The chemical problem on this face of MORN repeat-containing protein 1 was a mixed one: a helical minibinder had to cover aromatic and aliphatic side chains on the target's strands while accommodating charged and polar groups nearby. All structures and binding outcomes here were computed, and none was measured.

The chordate target, possibly a single domain: MEVAKQNYYVGETSNQLRDGYGVYYYANRFFRYEGDWVKGKKHGHGKLLMKDGSYYEGEFKDGEIDGHGFRKWEATGDNYSGEFLKGEMHGHGVMNYADGSQYRGEFDHNQRHGTGVLTDRGGNEYEGAWYKNKKHGQGVQTFL

The 67-residue starting binder: MSFFERMLKALKKEGKITEEEADDLKFIFRLLKADENFSKLPPEVKEAFEEYFKERLSPEVYEKAKK

Here is the predicted structure of the unmutated complex.
């Protein structure tokens, strides 16, 4: 008999709700959450682990990735440290790209936005405006 | 309506998922942006979700919701 793939929680409870520290195994077995829970929802600090080695570690609020955290994408080798809103890069953060370049600045809906600095592997920099991941408006390009 | 929205609706209609479980899955869908681009998910992730839905829905309901 196959053991049914079920969502499953091991951890602290209060009034029959997930509350305190606990581990939640998703039925798909690709995702696992380890961290804090309040009144049945992910809240506080936690780590969302993925089978391919990708992960998020940081703040959760009311069941959402929200606040400061770190995310690694195993498929690309990229990582991000900074602010999130409902699972998306938002506000200020630092993206390290697998090709050796780095962006430090503002994000909106997972995209480079507002003001930021992109430094390539060779040390060349663009500091200026960004819109939907593209250099925009005014900026300063510095070649090394 | 996205693939995942249709599948969740089917699961709820069949009584196969609680509101708590649905919320836990919606969090994952949002994180992956799966509602927009199911076909572009990594094969392992896509297959895992398909297996999850197939195990809980009758073949007839699954195929109807898939469209």
């Amino acid at each position: 008999m196959e053991v049914a793939k079920q969502n499953y929680y091991v951890g602290e409870t209060s009034n029959q709700l997930r509350d305190g520290y606990g581990v939640y195994y998703y039925a798909n077995r690709f995702f696992r959450y380890e961290g804090d829970w309040v009144k049945g929802k992910k809240h506080g600090h936690g780590k969302l682990l993925m089978k391919d080695g990708s992960y998020y570690e940081g703040e959760f609020k009311d069941g959402e990735i929200d606040g400061h955290g770190f995310r690694k994408w195993e498929a690309t080798g990229d990582n991000y440290s900074g602010e999130f809103l409902k699972g998306e890069m938002h506000g200020h953060g630092v993206m390290n790209y697998a090709d050796g370049s780095q962006y430090r600045g503002e994000f909106d809906h997972n995209q480079r936005h507002g003001t930021g600095v992109l430094t390539d592997r060779g040390g060349n920099e663009y500091e200026g405006a960004w819109y939907k991941n593209k250099k925009h408006g005014q900026g300063v390009q510095t070649f090394l | 309506m996205s693939f995942f929205e249709r599948m969740l609706k089917a699961l709820k209609k069949e009584g196969k998922i609680t509101e708590e479980e649905a919320d836990d899955l919606k969090f994952i869908f949002r994180l992956l942006k799966a509602d927009e681009n199911f076909s572009k998910l990594p094969p392992e992730v896509k297959e895992a979700f398909e297996e999850y839905f197939k195990e809980r829905l009758s073949p007839e309901v699954y195929e109807k919701a898939k469209k």

## Mutant 1: position 56

The first substitution was R to D at position 56, where the binder's helix 4 hydrogen-bonded to the backbone of target K5. Under this variant, interaction was predicted to be strongly disfavoured. No reliable binding pose emerged. Aspartate probably lacked both the reach and the hydrogen-bond donors of arginine.

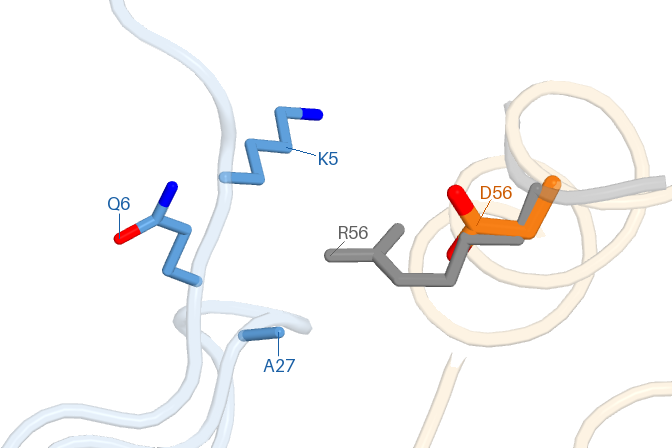
R to D at position 56, laid onto the earlier pose near target K5, Q6 and A27, with the old side chain gray, the new one orange and target residues blue. These views use one predicted model apiece and draw its polar contacts as dashes; the text goes by what most predictions agree on, which may be fewer bonds.

## Mutant 2: position 55

E to D at position 55 shortened a helix 4 acid lying near the like-charged target E2. With this applied, binding was presumably maintained, and the starting design remained the current lead. D55 formed a salt bridge with target K5, which apparently added little.

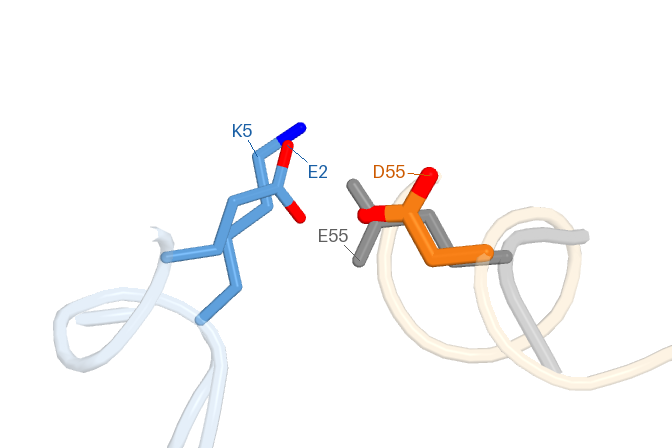
E to D at position 55, with target E2 and K5.

## Mutant 3: position 27

F to Y at position 27 altered a helix 2 ring nestled against target K42, L48, F60 and I65. The model suggested that this hindered recognition. The binder could not be placed with confidence, but a hydroxyl would plausibly be costly to bury in such a nonpolar pocket.

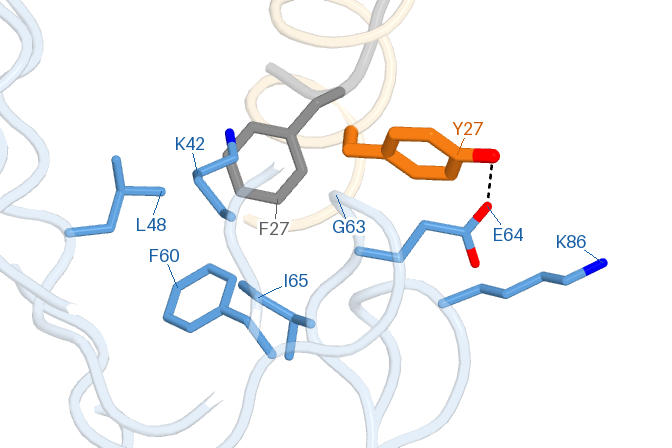
F to Y at position 27, among target K42, L48, F60 and I65.

## Mutant 4: position 32

L to Q at position 32 replaced a helix 2 leucine touching target F31. This mutant was predicted to engage less tightly than the current lead. Its pose was uncertain; a polar amide may have been a poorer neighbour for the aromatic ring.

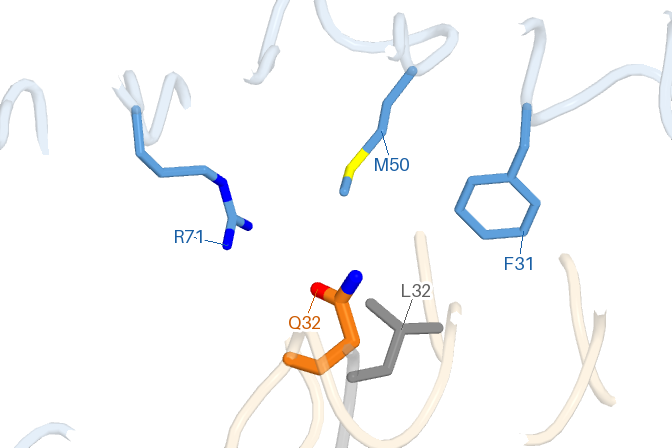
L to Q at position 32, near target F31, M50 and R71.

## Mutant 5: position 31

L to K at position 31 changed a helix 2 residue resting against target R71. Interaction was predicted to be heavily disfavoured. No dependable pose was found, though a positive charge beside arginine and near hydrophobic strand residues was a likely liability.

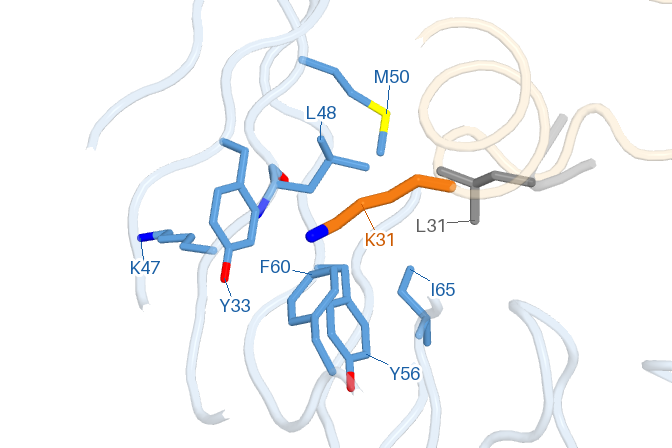
L to K at position 31, laid onto the earlier pose near target L48, M50, F60 and I65.

## Mutant 6: position 20

E to D at position 20 shortened a helix 2 glutamate that lay along target R18 and formed a salt bridge with it. Binding was presumably reduced. D20 only grazed R18, suggesting that the right charge was insufficient without the reach.

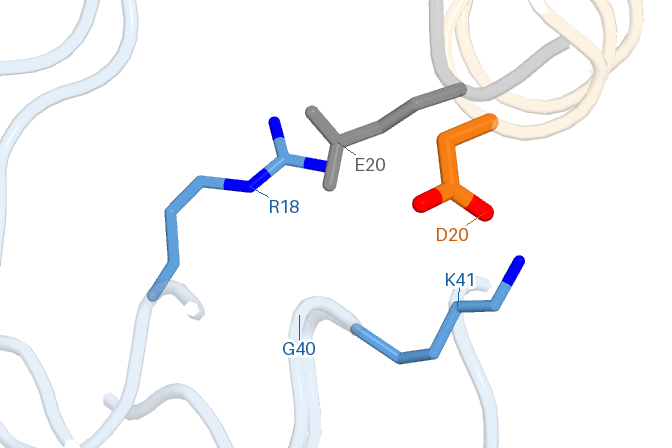
E to D at position 20, with target R18, G40 and K41.

## Mutant 7: position 48

A to S at position 48 added a hydroxyl to a helix 4 residue in marginal contact with target N28. The model suggested enhanced recognition, and this became the current lead. S48 sat against N28 and hydrogen-bonded to it, likely benefiting from a small polar group beside an amide. Elsewhere, binder P42 gained contact with target D52, while binder L32 left target F31.

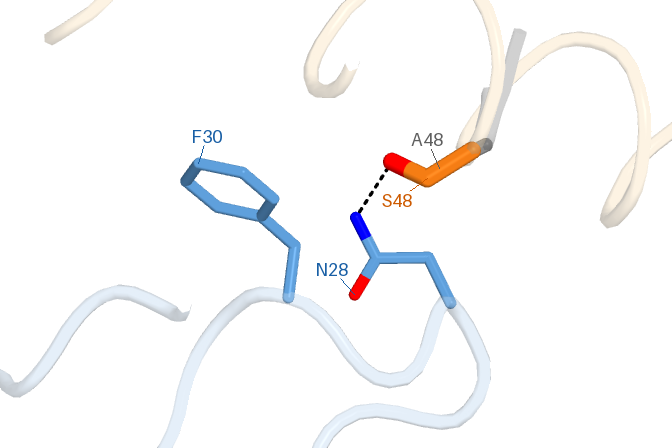
A to S at position 48, with target N28 and F30.

## Mutant 8: position 42

P to H at position 42 replaced a loop proline touching target F30 and D52. This mutant was predicted to engage far more tightly and became the current lead, carrying S48 along. H42 kept both contacts and hydrogen-bonded to D52, as suits a ring that is also a donor.

Rearrangements may have contributed too. Binder F38 met target F30 and M50, and binder Y52 hydrogen-bonded to target N7, although binder I28, E44 and F49 lost some packing.

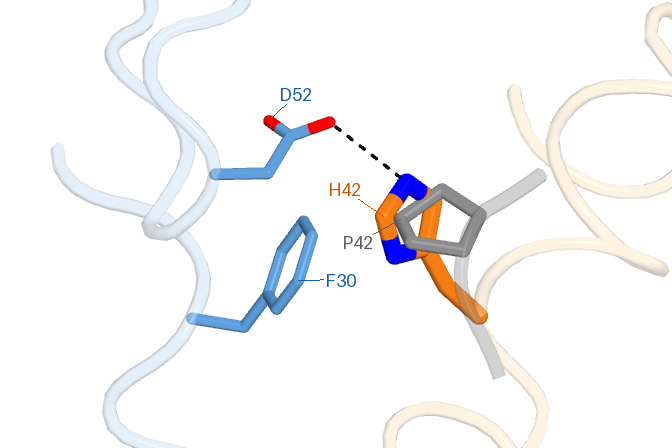
P to H at position 42, with target F30 and D52.

## Mutant 9: position 28

I to F at position 28 enlarged a helix 2 side chain contacting target Y26 and F31. Interaction was predicted to be sharply disfavoured. F28 touched the same rings, but the pose shifted. Binder L31 gained contacts, while binder D24 lost its salt bridge to target R18 and hydrogen bond to target Y24. The extra bulk probably displaced the helix from these polar anchors.

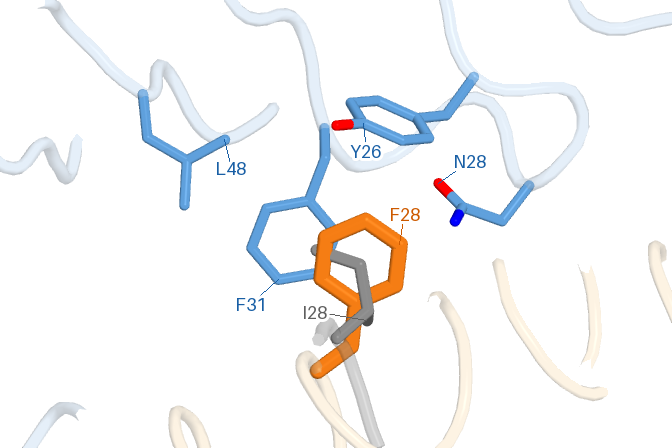
I to F at position 28, with target Y26, N28, F31 and L48.

## Mutant 10: position 51

E to D at position 51 changed a helix 4 residue with no persistent target contact. Binding was presumably maintained, and the current lead stayed. D51 found no lasting partner either, which likely explained the indifference.

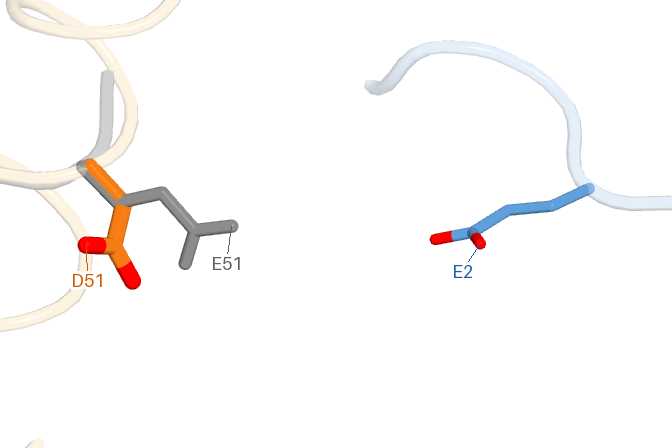
E to D at position 51, with target E2.

## Mutant 11: position 34

A to D at position 34 replaced a helix 2 alanine that touched target E88 and hydrogen-bonded through its backbone to target N110. The model suggested severely hindered recognition. D34 lost those interactions and put its carboxylate near E88, making repulsion the likely cause.

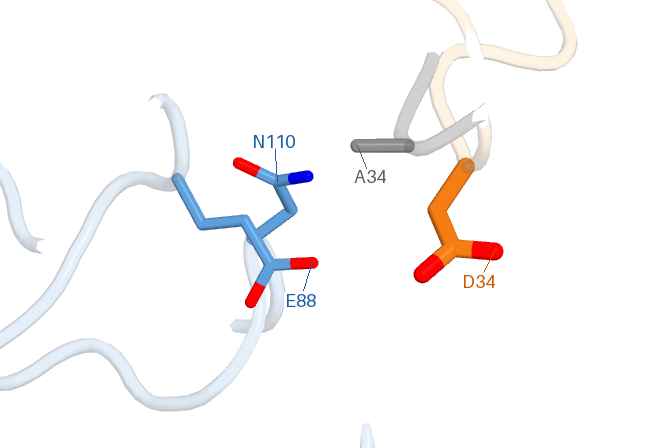
A to D at position 34, with target E88 and N110.

## Mutant 12: position 55

E to D at position 55 recurred, now in a design where the glutamate only brushed target A4 and K5. The mutant was predicted to engage about as tightly as the current lead and was not kept. D55 rested against A4, apparently a peripheral contact of little value.

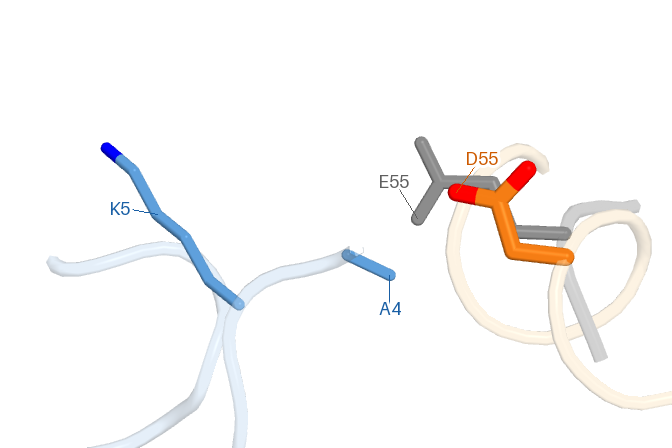
E to D at position 55, with target A4 and K5.

## Mutant 13: position 42

H to I at position 42 removed the ring that touched target F30 and hydrogen-bonded to target D52. Interaction was predicted to be disfavoured. I42 retained F30 but lost D52. Since proline had also lacked the hydrogen bond, histidine's advantage probably involved that polar link.

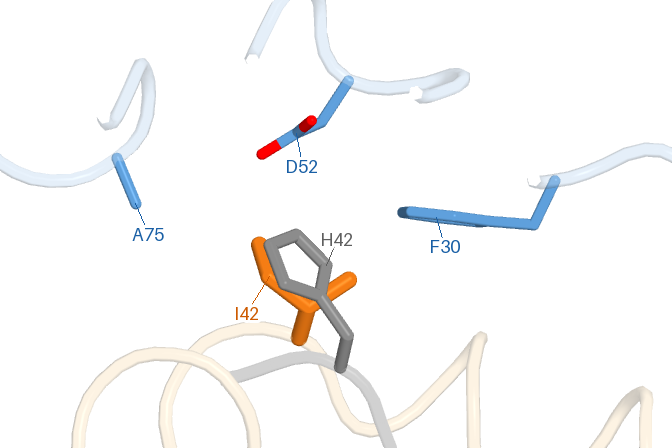
H to I at position 42, with target F30, D52 and A75.

## Mutant 14: position 45

V to L at position 45 enlarged a helix 4 residue lying against target F30 and F31. Binding was presumably maintained, leaving the current lead in place. L45 covered the same rings, so either aliphatic side chain seemed adequate. Binder L32 regained target F31, while binder F49 lost target N28.

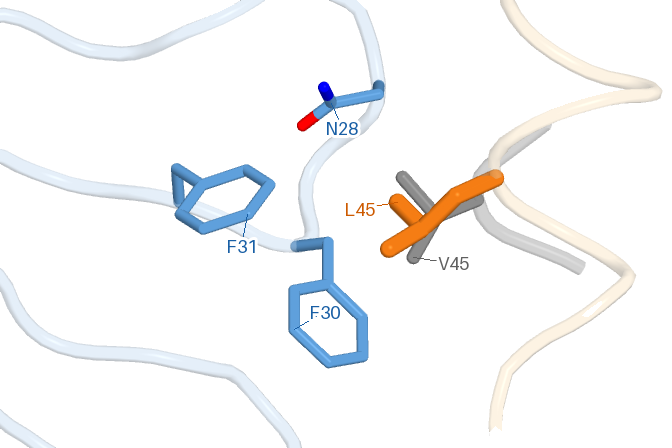
V to L at position 45, with target N28, F30 and F31.

## Mutant 15: position 38

F to R at position 38 replaced a helix 3 ring contacting target F30 and M50. The model suggested hindered recognition. R38 instead met target W73 and M95 and formed a salt bridge with target D78, while binder H42 lost its hydrogen bond to target D52. The new interactions apparently failed to repay those surrendered.

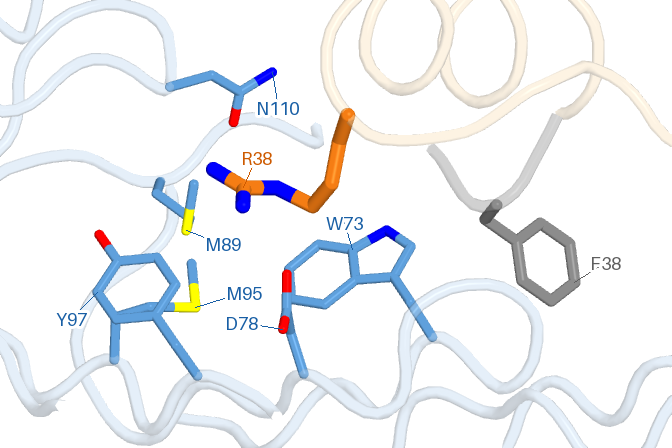
F to R at position 38, with the old binder laid onto the new pose near target W73, D78 and M95.

## Mutant 16: position 20

E to D at position 20 recurred, with the glutamate still paired to target R18. This mutant was predicted to engage less tightly than the current lead. D20 merely skimmed target L17 and R18, again pointing to insufficient reach, despite a new salt bridge between binder D23 and target K41.

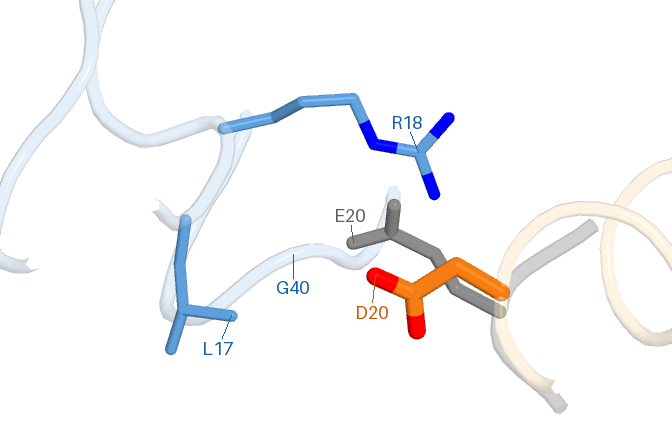
E to D at position 20, with target L17, R18 and G40.

## What the predictions favoured

The best design combined A to S at position 48 with P to H at position 42. It had a confidently modelled interface and was predicted to bind far better than the start.

Its sequence: MSFFERMLKALKKEGKITEEEADDLKFIFRLLKADENFSKLHPEVKESFEEYFKERLSPEVYEKAKK

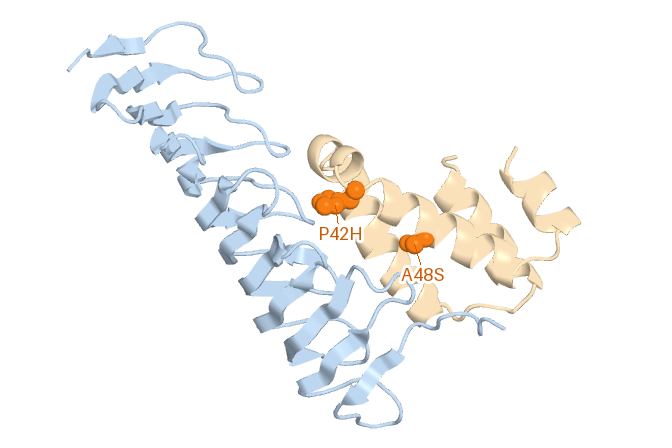
The final complex, with the target pale blue, the binder pale orange and side chains differing from the start as orange spheres.

The predictions favoured a nonpolar centre on the binder: phenylalanine at 27 for the target's L48, F60 and I65 pocket, isoleucine at 28, leucines at 31 and 32, and phenylalanine at 38 against target F30 and M50. Position 45 accepted valine or leucine.

Around it, they favoured polar groups of suitable reach: binder E20 for target R18, H42 for target D52, S48 for target N28 and R56 for the target K5 backbone. Binder D24 also anchored the modelled interface, though it was never varied. Positions 51 and 55 tolerated either acid.

The changes to avoid were added polarity or charge at 27, 31, 32 and 38, aromatic bulk at 28, an acid in place of the small A34 beside target E88, aspartate at 20 or 56, and a purely nonpolar side chain at 42.